Substitutions in a minibinder for an ABC transporter substrate-binding protein

The starting design is a helical minibinder of 76 residues that has no reliably predicted way of sitting on its target, the substrate-binding component of an ABC-type transport system from Rhodobacterales. All structures and binding effects described here are computed, not measured.

Target sequence: MIASLPMYAFPATQAAEARLWAGIRDRLRQTGLDAPEHLTHAPGDLMAHWSDPGLLLSQTCGRPYKTYLHGKVQLVGTPDYGVEGCPPAHYRSLVVARADDPRTELAALRGARFAFNDPGSQSGWAALAAEAPEVLDGPRLETGSHRASVRAVREGRADFAAIDAVTYRHLAAAGESTGLRIVHATAPRPGLPLITGAAHDPAPIFDAARAAIAALSPSDRLRLGLVGLARIPAEDYLALPDP

Starting design: GYTLDDLSDDEKEVLATLREQQGPGDEPNPEYTPDERARALAKKLTKYLSEDDAWKVLQVYAENNPALLAGIDALR

Folding the sequences together gives this model.
């Protein structure tokens, strides 16, 4: 039995995530469900991790869910991070460039050097490619993570990147976005859902997670940026546009 | 106005967390006027606290920044 919260794991969030898990774990155990004592940290290959038969709870992206995990895992619910300009439990990509770059609009970045975390990423690639594919006509730098893409732009190895807005919030709080500005925000899309394996009933897991989020101290909610939990149906994830 | 001693233990924890996320709280951000910063901070905290609790914490946060405090007071 394994549980993880791998998508927004930062040094500053680790203790608050552990308290959130303890709240979920204890509530599940009170209903007679077995649950691991601790979150799995650094789960390695995420697709293998999400596909593990022992998966009790994890968080995934809309694009891996749409393209592979649908029919293999079950949606539990979608955390609401209160993302500016989005409906509850939705998020978007922020297109960022150096603050002193004279190209202040998305269209002006056409042909510039684009950094992206990986080609399977919804927020780091697919969202912008679907919206404005012509902007991606220039050189491309695959960086491996949103953090690395932000760093590549700051250091001048690329000119712009598309970054998960929740991730960017945490990078900004850590001082890692210094000298950057937001040039564009993509259309809102369903946020990163919580999932469980096929053998588990998602309903009690949703109830435990929603209650545990509501019971978090205000400081832990502020640190996680976590406002609540919503149900977003599978159809909304399956409707994500292909680039 | 409010001082640190007026805050509950929970409110002190929120204040400490806010200071960690914003740095020492005294560093100017050239993109933000005091009014813009006050609005951003209020919007941030009211996602997690009642309006009254958020306002109390923000007054303590801004106690040594008169321009920011004036912006916070104007939002009430």
């Amino acid at each position: 039995m394994i549980a993880s919260l791998p998508m927004y794991a930062f040094p500053a969030t680790q203790a608050a995530e552990a308290r959130l898990w303890a709240g979920i774990r204890d509530r599940l155990r009170q209903t007679g469900l077995d649950a691991p004592e601790h979150l799995t940290h650094a789960p390695g290959d995420l697709m293998a991790h999400w596909s593990d038969p022992g998966l009790l709870l994890s968080q995934t992206c809309g694009r891996p869910y749409k393209t592979y995990l649908h029919g293999k895992v079950q949606l539990v619910g979608t955390p609401d991070y209160g993302v500016e300009g989005c409906p509850p439990a939705h998020y978007r990509s922020l297109v960022v460039a150096r603050a002193d770059d004279p190209r202040t609009e998305l269209a002006a970045l056409r042909g510039a050097r684009f950094a992206f975390n990986d080609p399977g990423s919804q927020s780091g690639w697919a969202a912008l490619a679907a919206e404005a594919p012509e902007v991606l006509d220039g050189p491309r730098l695959e960086t491996g993570s949103h953090r690395a893409s932000v760093r590549a732009v700051r250091e001048g190895r690329a000119d712009f990147a598309a970054i998960d807005a929740v991730t960017y919030r945490h990078l900004a709080a850590a001082g890692e976005s210094t000298g950057l500005r937001i040039v564009h925000a993509t259309a809102p899309r369903p946020g990163l859902p919580l999932i469980t394996g096929a053998a588990h009933d998602p309903a009690p897991i949703f109830d435990a997670a929603r209650a545990a989020i509501a019971a978090l101290s205000p400081s832990d909610r502020l640190r996680l940026g976590l406002v609540g939990l919503a149900r977003i149906p599978a159809e909304d994830y399956l409707a994500l546009p292909d680039p | 106005g409010y001082t640190l001693d007026d805050l509950s233990d929970d409110e002190k924890e929120v204040l400490a967390t806010l200071r960690e996320q914003q740095g020492p709280g005294d560093e100017p951000n050239p993109e933000y006027t005091p009014d813009e910063r006050a609005r951003a901070l209020a919007k941030k905290l009211t996602k997690y606290l009642s309006e009254d609790d958020a306002w109390k914490v923000l007054q303590v946060y801004a106690e040594n920044n008169p321009a920011l405090l004036a912006g916070i007071d104007a939002l009430r």

Each design is compared with the baseline, the best design up to that point. Substitutions are always in the binder, and any residue numbered above 76 belongs to the target.

The first design changes helix 2 with K to I at position 43, L to V at position 45 and Y to L at position 48. Its predicted affinity for the target decreases. Neither it nor the starting design settles into a dependable pose, so contacts cannot explain the loss, and no single substitution can be blamed. The starting design remains the baseline.

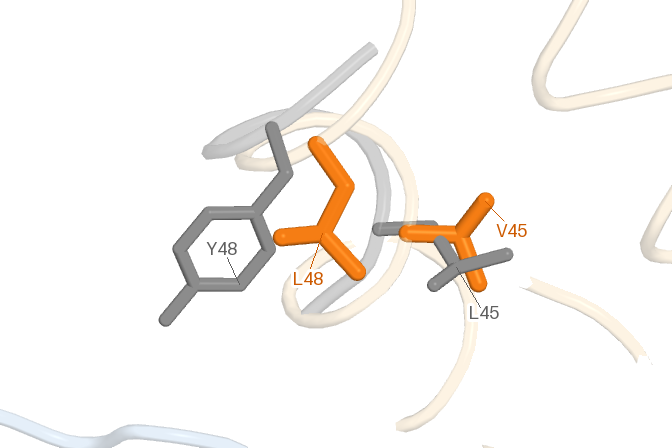
Y to L at position 48 and L to V at position 45, with the old binder laid onto the new pose and no target residue near enough to draw; close-ups show old side chains in gray, new ones in orange and target residues in blue. The close-ups each come from a single predicted structure, whose polar contacts are dashed; a bond that most other predictions lack is treated as absent in the text.

Under A to M at position 40, also in helix 2, predicted affinity moves sharply upward. The binder now takes up a defined pose, yet M40 has no consistent contact with the target. The longer hydrophobic side chain may improve the binder's own packing, but the contacts do not establish a reason. This design becomes the baseline.

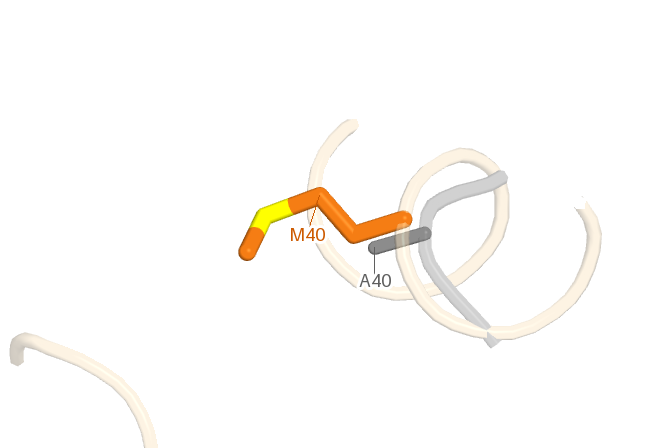
A to M at position 40, with no target residue near enough to draw.

For T to V at position 17, in helix 1, computed affinity improves. T17 lies against the target's L222 and R223 and hydrogen bonds to R223. Valine, similar in shape but with a methyl in place of the hydroxyl, keeps the packing and gives up that bond. Meanwhile the binder's Q21 gains a hydrogen bond to the backbone of L222, and its D10 stops packing against P218. A nonpolar surface plausibly suits the neighboring leucine better. V17 joins the baseline.

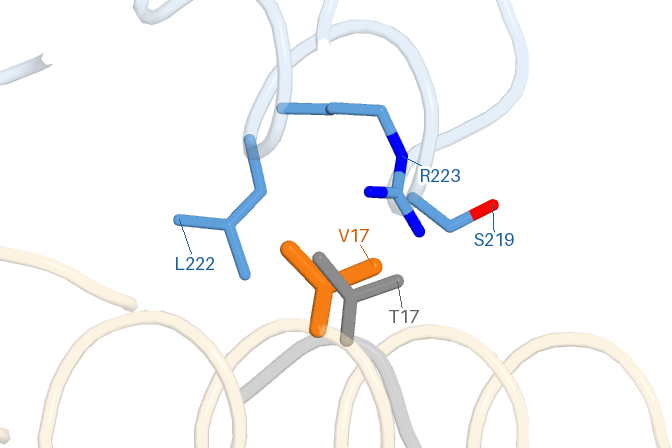
T to V at position 17, with target residues S219, L222 and R223.

V to I at position 17 gives a binder predicted to be on par with the baseline. Isoleucine still meets L222 and R223 and also reaches the target's S219. The binder's D10 picks up hydrogen bonds to S217 and S219, while Q21 loses its bond to L222. These changes may offset one another, and valine stays.

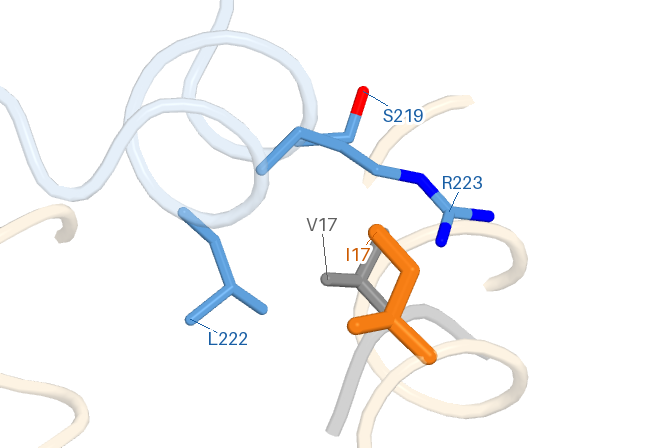
V to I at position 17, with target residues S219, L222 and R223.

With V to R at position 14, in helix 1, predicted affinity decreases steeply. V14 rests on the target's P218 and S219, whereas the arginine variant has no dependable pose at all. A long, charged side chain probably cannot fit where a compact nonpolar one sits. The baseline keeps V14.

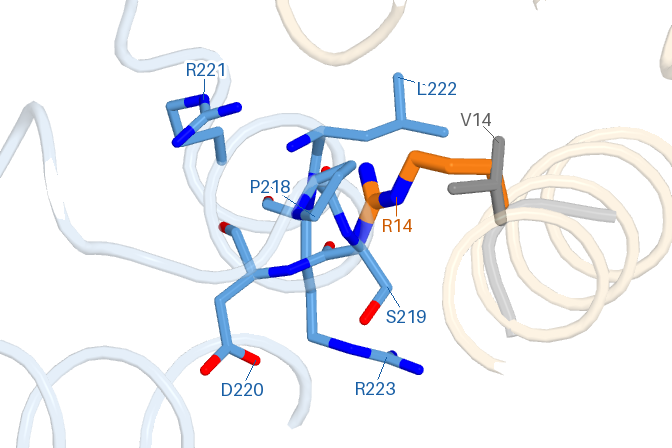
V to R at position 14, laid onto the earlier design's pose, with target residues P218 through R223.

Under V to L at position 17, modelled affinity moves far downward. Leucine touches the same target residues as isoleucine did, with the same changes at D10 and Q21, but the binder's K44 also loses contact with L222. Contacts alone hardly account for so large a gap. Threonine, valine and isoleucine all branch at the beta carbon, while leucine branches farther out, so shape may matter here as well as hydrophobicity. Valine is retained.

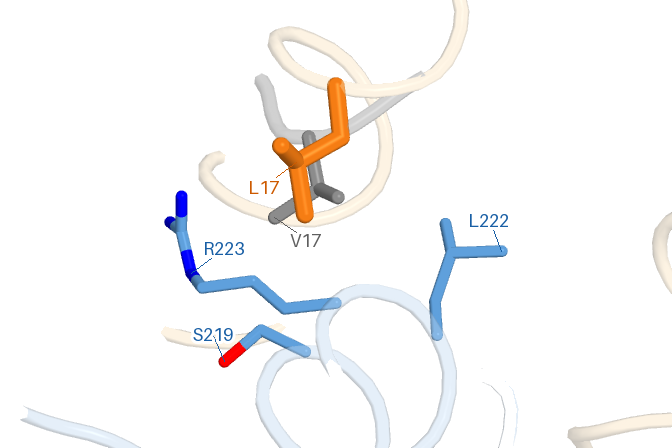
V to L at position 17, with target residues S219, L222 and R223.

For a design combining E to R at position 13, V to Q at position 14 and Y to D at position 48, predicted affinity declines greatly. In the baseline, E13 grazes the target's S219, V14 covers P218 and S219, and Y48 lies against R221, L222 and G225. The variant sits differently, and none of the new residues keeps a stable target contact. Making two packing residues polar is a plausible cause, though the three effects cannot be separated. None is kept.

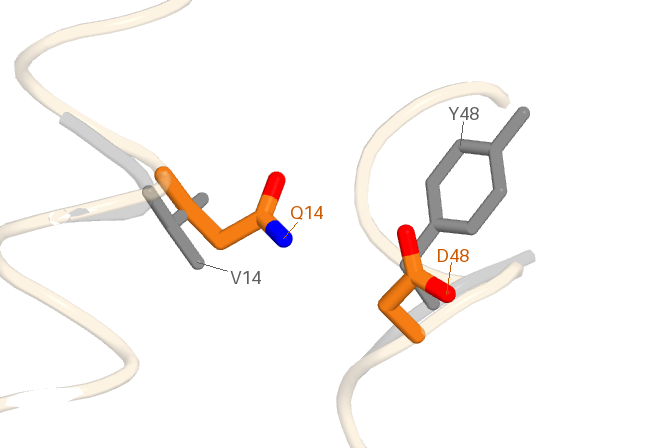
Y to D at position 48 and V to Q at position 14, with the old binder laid onto the new pose and no target residue near enough to draw.

L to R at position 18, in helix 1, is predicted to make a much poorer binder than the baseline. L18 only brushes the target's L222, yet with arginine the pose becomes uncertain. The leucine may help hold the binder's helices together, or there may be no room for a charge beside L222. L18 stays.

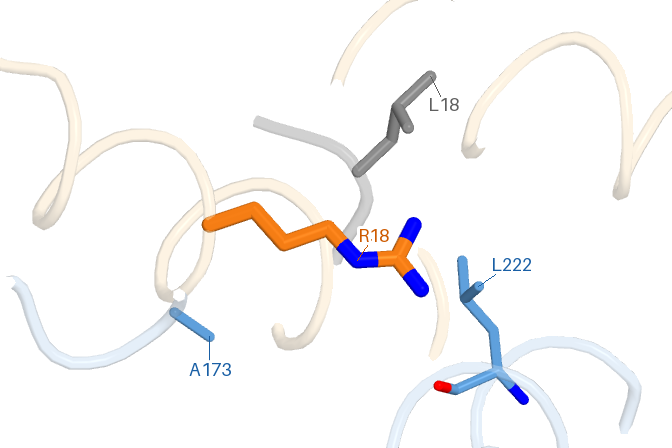
L to R at position 18, laid onto the earlier design's pose, with target residues A173 and L222.

With Y to F at position 32, predicted affinity is maintained. Neither ring makes lasting contact with the target from this binder loop, so the hydroxyl appears to matter little. The baseline is unchanged.

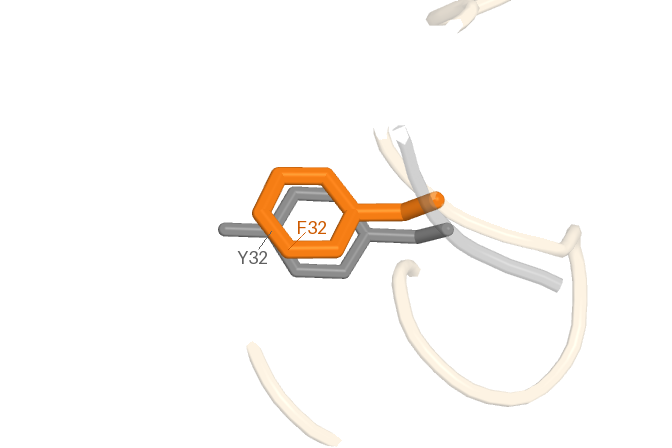
Y to F at position 32, with no target residue near enough to draw.

Under V to I at position 14, computed affinity moves downward. Isoleucine keeps the contacts with the target's P218 and S219 and adds L222, but the pose shifts. The binder's D10 now packs against P218, while Q21 loses its hydrogen bond to L222. Together with the arginine result, this suggests a tight site where even one extra carbon displaces the helix. V14 remains.

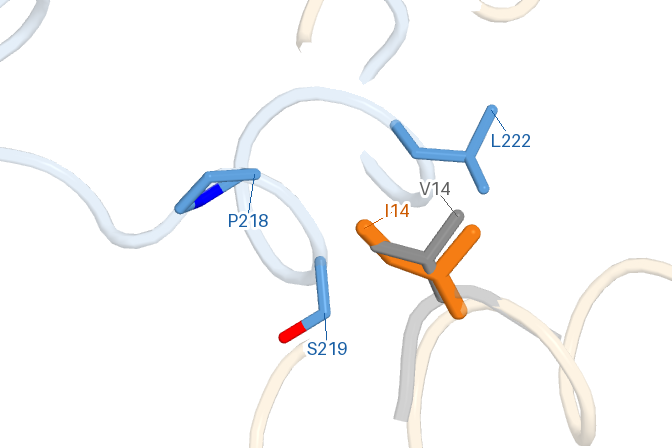
V to I at position 14, with target residues P218, S219 and L222.

For Q to D at position 21, in helix 1, predicted affinity holds steady. Both residues touch the target's A173, but aspartate lacks glutamine's amide donor and loses the hydrogen bond to the L222 backbone. The binder's Q22 gains a backbone-to-backbone bond with A173 and contact with A174, and D10 packs against P218, which may compensate. The baseline keeps Q21.

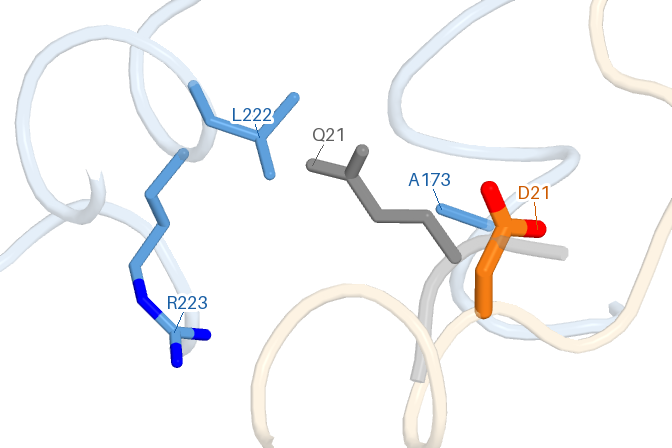
Q to D at position 21, with target residues A173, L222 and R223.

E to S at position 13, E to Q at position 20 and Y to H at position 48 together give a binder predicted to be poorer than the baseline. S13 grazes the target's S219 much as E13 does. Neutral Q20 trades a salt bridge with R223 for a hydrogen bond to the backbone of A173. The smaller H48 still meets R221 and L222 and bonds to R221 through its own backbone, but no longer reaches G225. The lost charge pair or the smaller ring could be responsible, and all three substitutions are dropped.

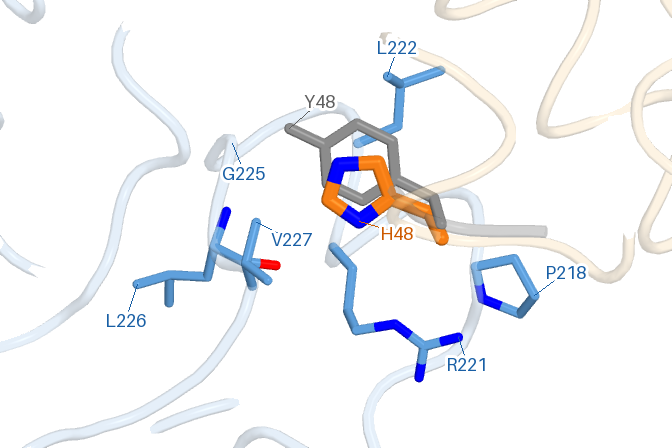
Y to H at position 48, with target residues including R221, L222 and G225.

With D to E at position 10, in helix 1, predicted affinity increases. Aspartate scarcely reaches the target's P218, while glutamate packs against it. The charge is the same, so the benefit probably comes from the extra methylene meeting the proline ring. E10 enters the baseline.

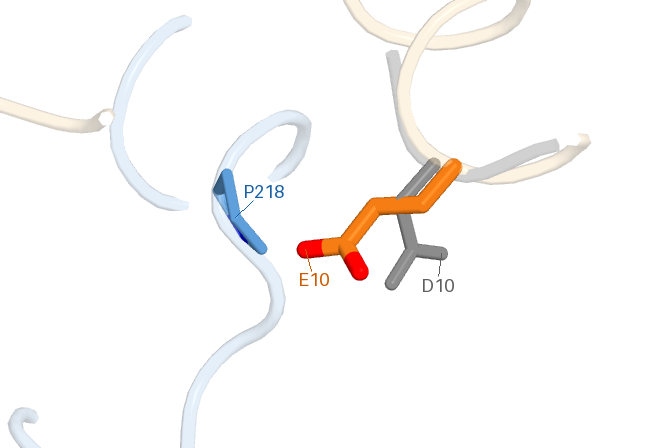
D to E at position 10, with target residue P218.

Under D to A at position 5, K to E at position 44 and W to Y at position 55, modelled affinity moves upward. Position 5, in a loop, and position 55, in helix 3, have no persistent target contact before or after. In helix 2, E44 preserves the lysine's packing on the target's L222 and adds a salt bridge with R169. That pairing is an appealing explanation, but it is never tested alone. All three substitutions are carried forward.

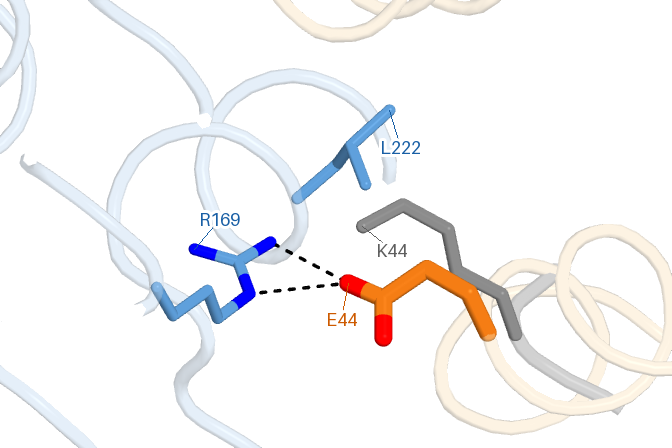
K to E at position 44, with target residues R169 and L222.

For Y to K at position 48, predicted affinity declines sharply. The tyrosine in this baseline spans the target's P218, R221, L222 and G225. Lysine trades P218 for V227 and brings a positive charge close to R169. The binder's Q21 and E44 also stop packing on L222, and K47 comes away from V227. Repulsion and the loss of a broad ring probably both contribute. Y48 stays.

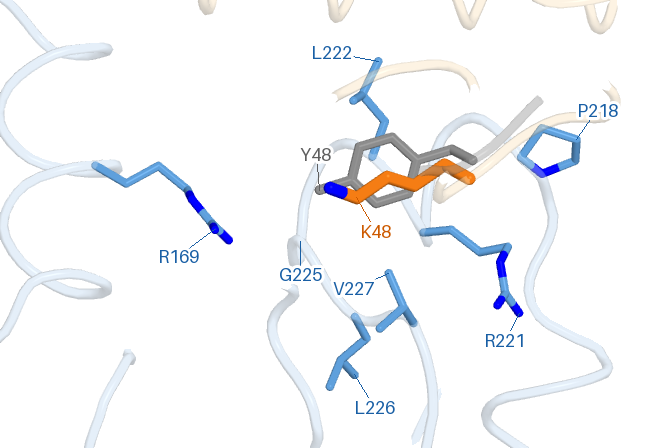
Y to K at position 48, with target residues including R169, P218, R221, L222, G225 and V227.

K to S at position 43 is predicted to bind about as well as the baseline. The lysine's salt bridge with the target's E84 becomes a hydrogen bond from serine, which suggests that a polar partner is enough here. K43 is retained.

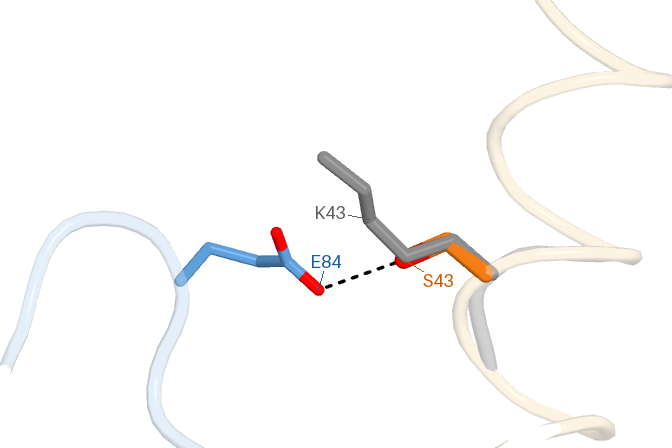
K to S at position 43, with target residue E84.

With L to I at position 49, in the loop after helix 2, computed affinity is maintained. Both side chains rest against the target's P218, so this site seems indifferent to where the branch falls. L49 stays.

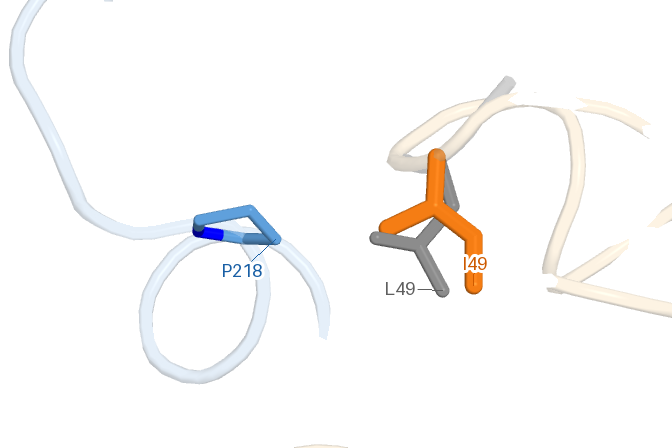
L to I at position 49, with target residue P218.

The best design overall carries six substitutions: D to A at position 5, D to E at 10, T to V at 17, A to M at 40, K to E at 44 and W to Y at 55. It is predicted to bind far better than the starting design, and its interface is modelled with confidence.

Final design: GYTLADLSDEEKEVLAVLREQQGPGDEPNPEYTPDERARMLAKELTKYLSEDDAYKVLQVYAENNPALLAGIDALR

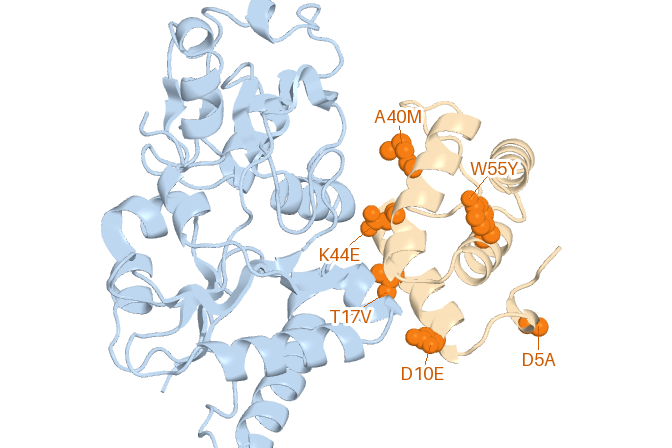
The whole final complex, with the target in pale blue, the binder in pale orange and side chains that differ from the start as orange spheres.

The predictions favor a binder whose first two helices pack closely around the target's P218 and L222. On helix 1, they prefer glutamate to aspartate at position 10, compact valine at 14, and valine or isoleucine at 17. E13 lies against the target's S219, and Q21 meets A173 and L222, although aspartate serves about as well there. On helix 2, L45 contacts L222 and Y48 covers the patch from P218 to G225, while the adjoining position 49 accepts leucine or isoleucine. Methionine at 40 is strongly favored despite making no stable target contact.

Around this center, the favored design pairs E44 with the target's R169, lays K47 against G82 and V227, and meets E84 with position 43, where lysine and serine fare alike. The predictions argue against extra bulk at position 14, leucine at 17, arginine at 14 or 18, and lysine at 48. Every design that replaces Y48 fares worse, though only the lysine is tested alone.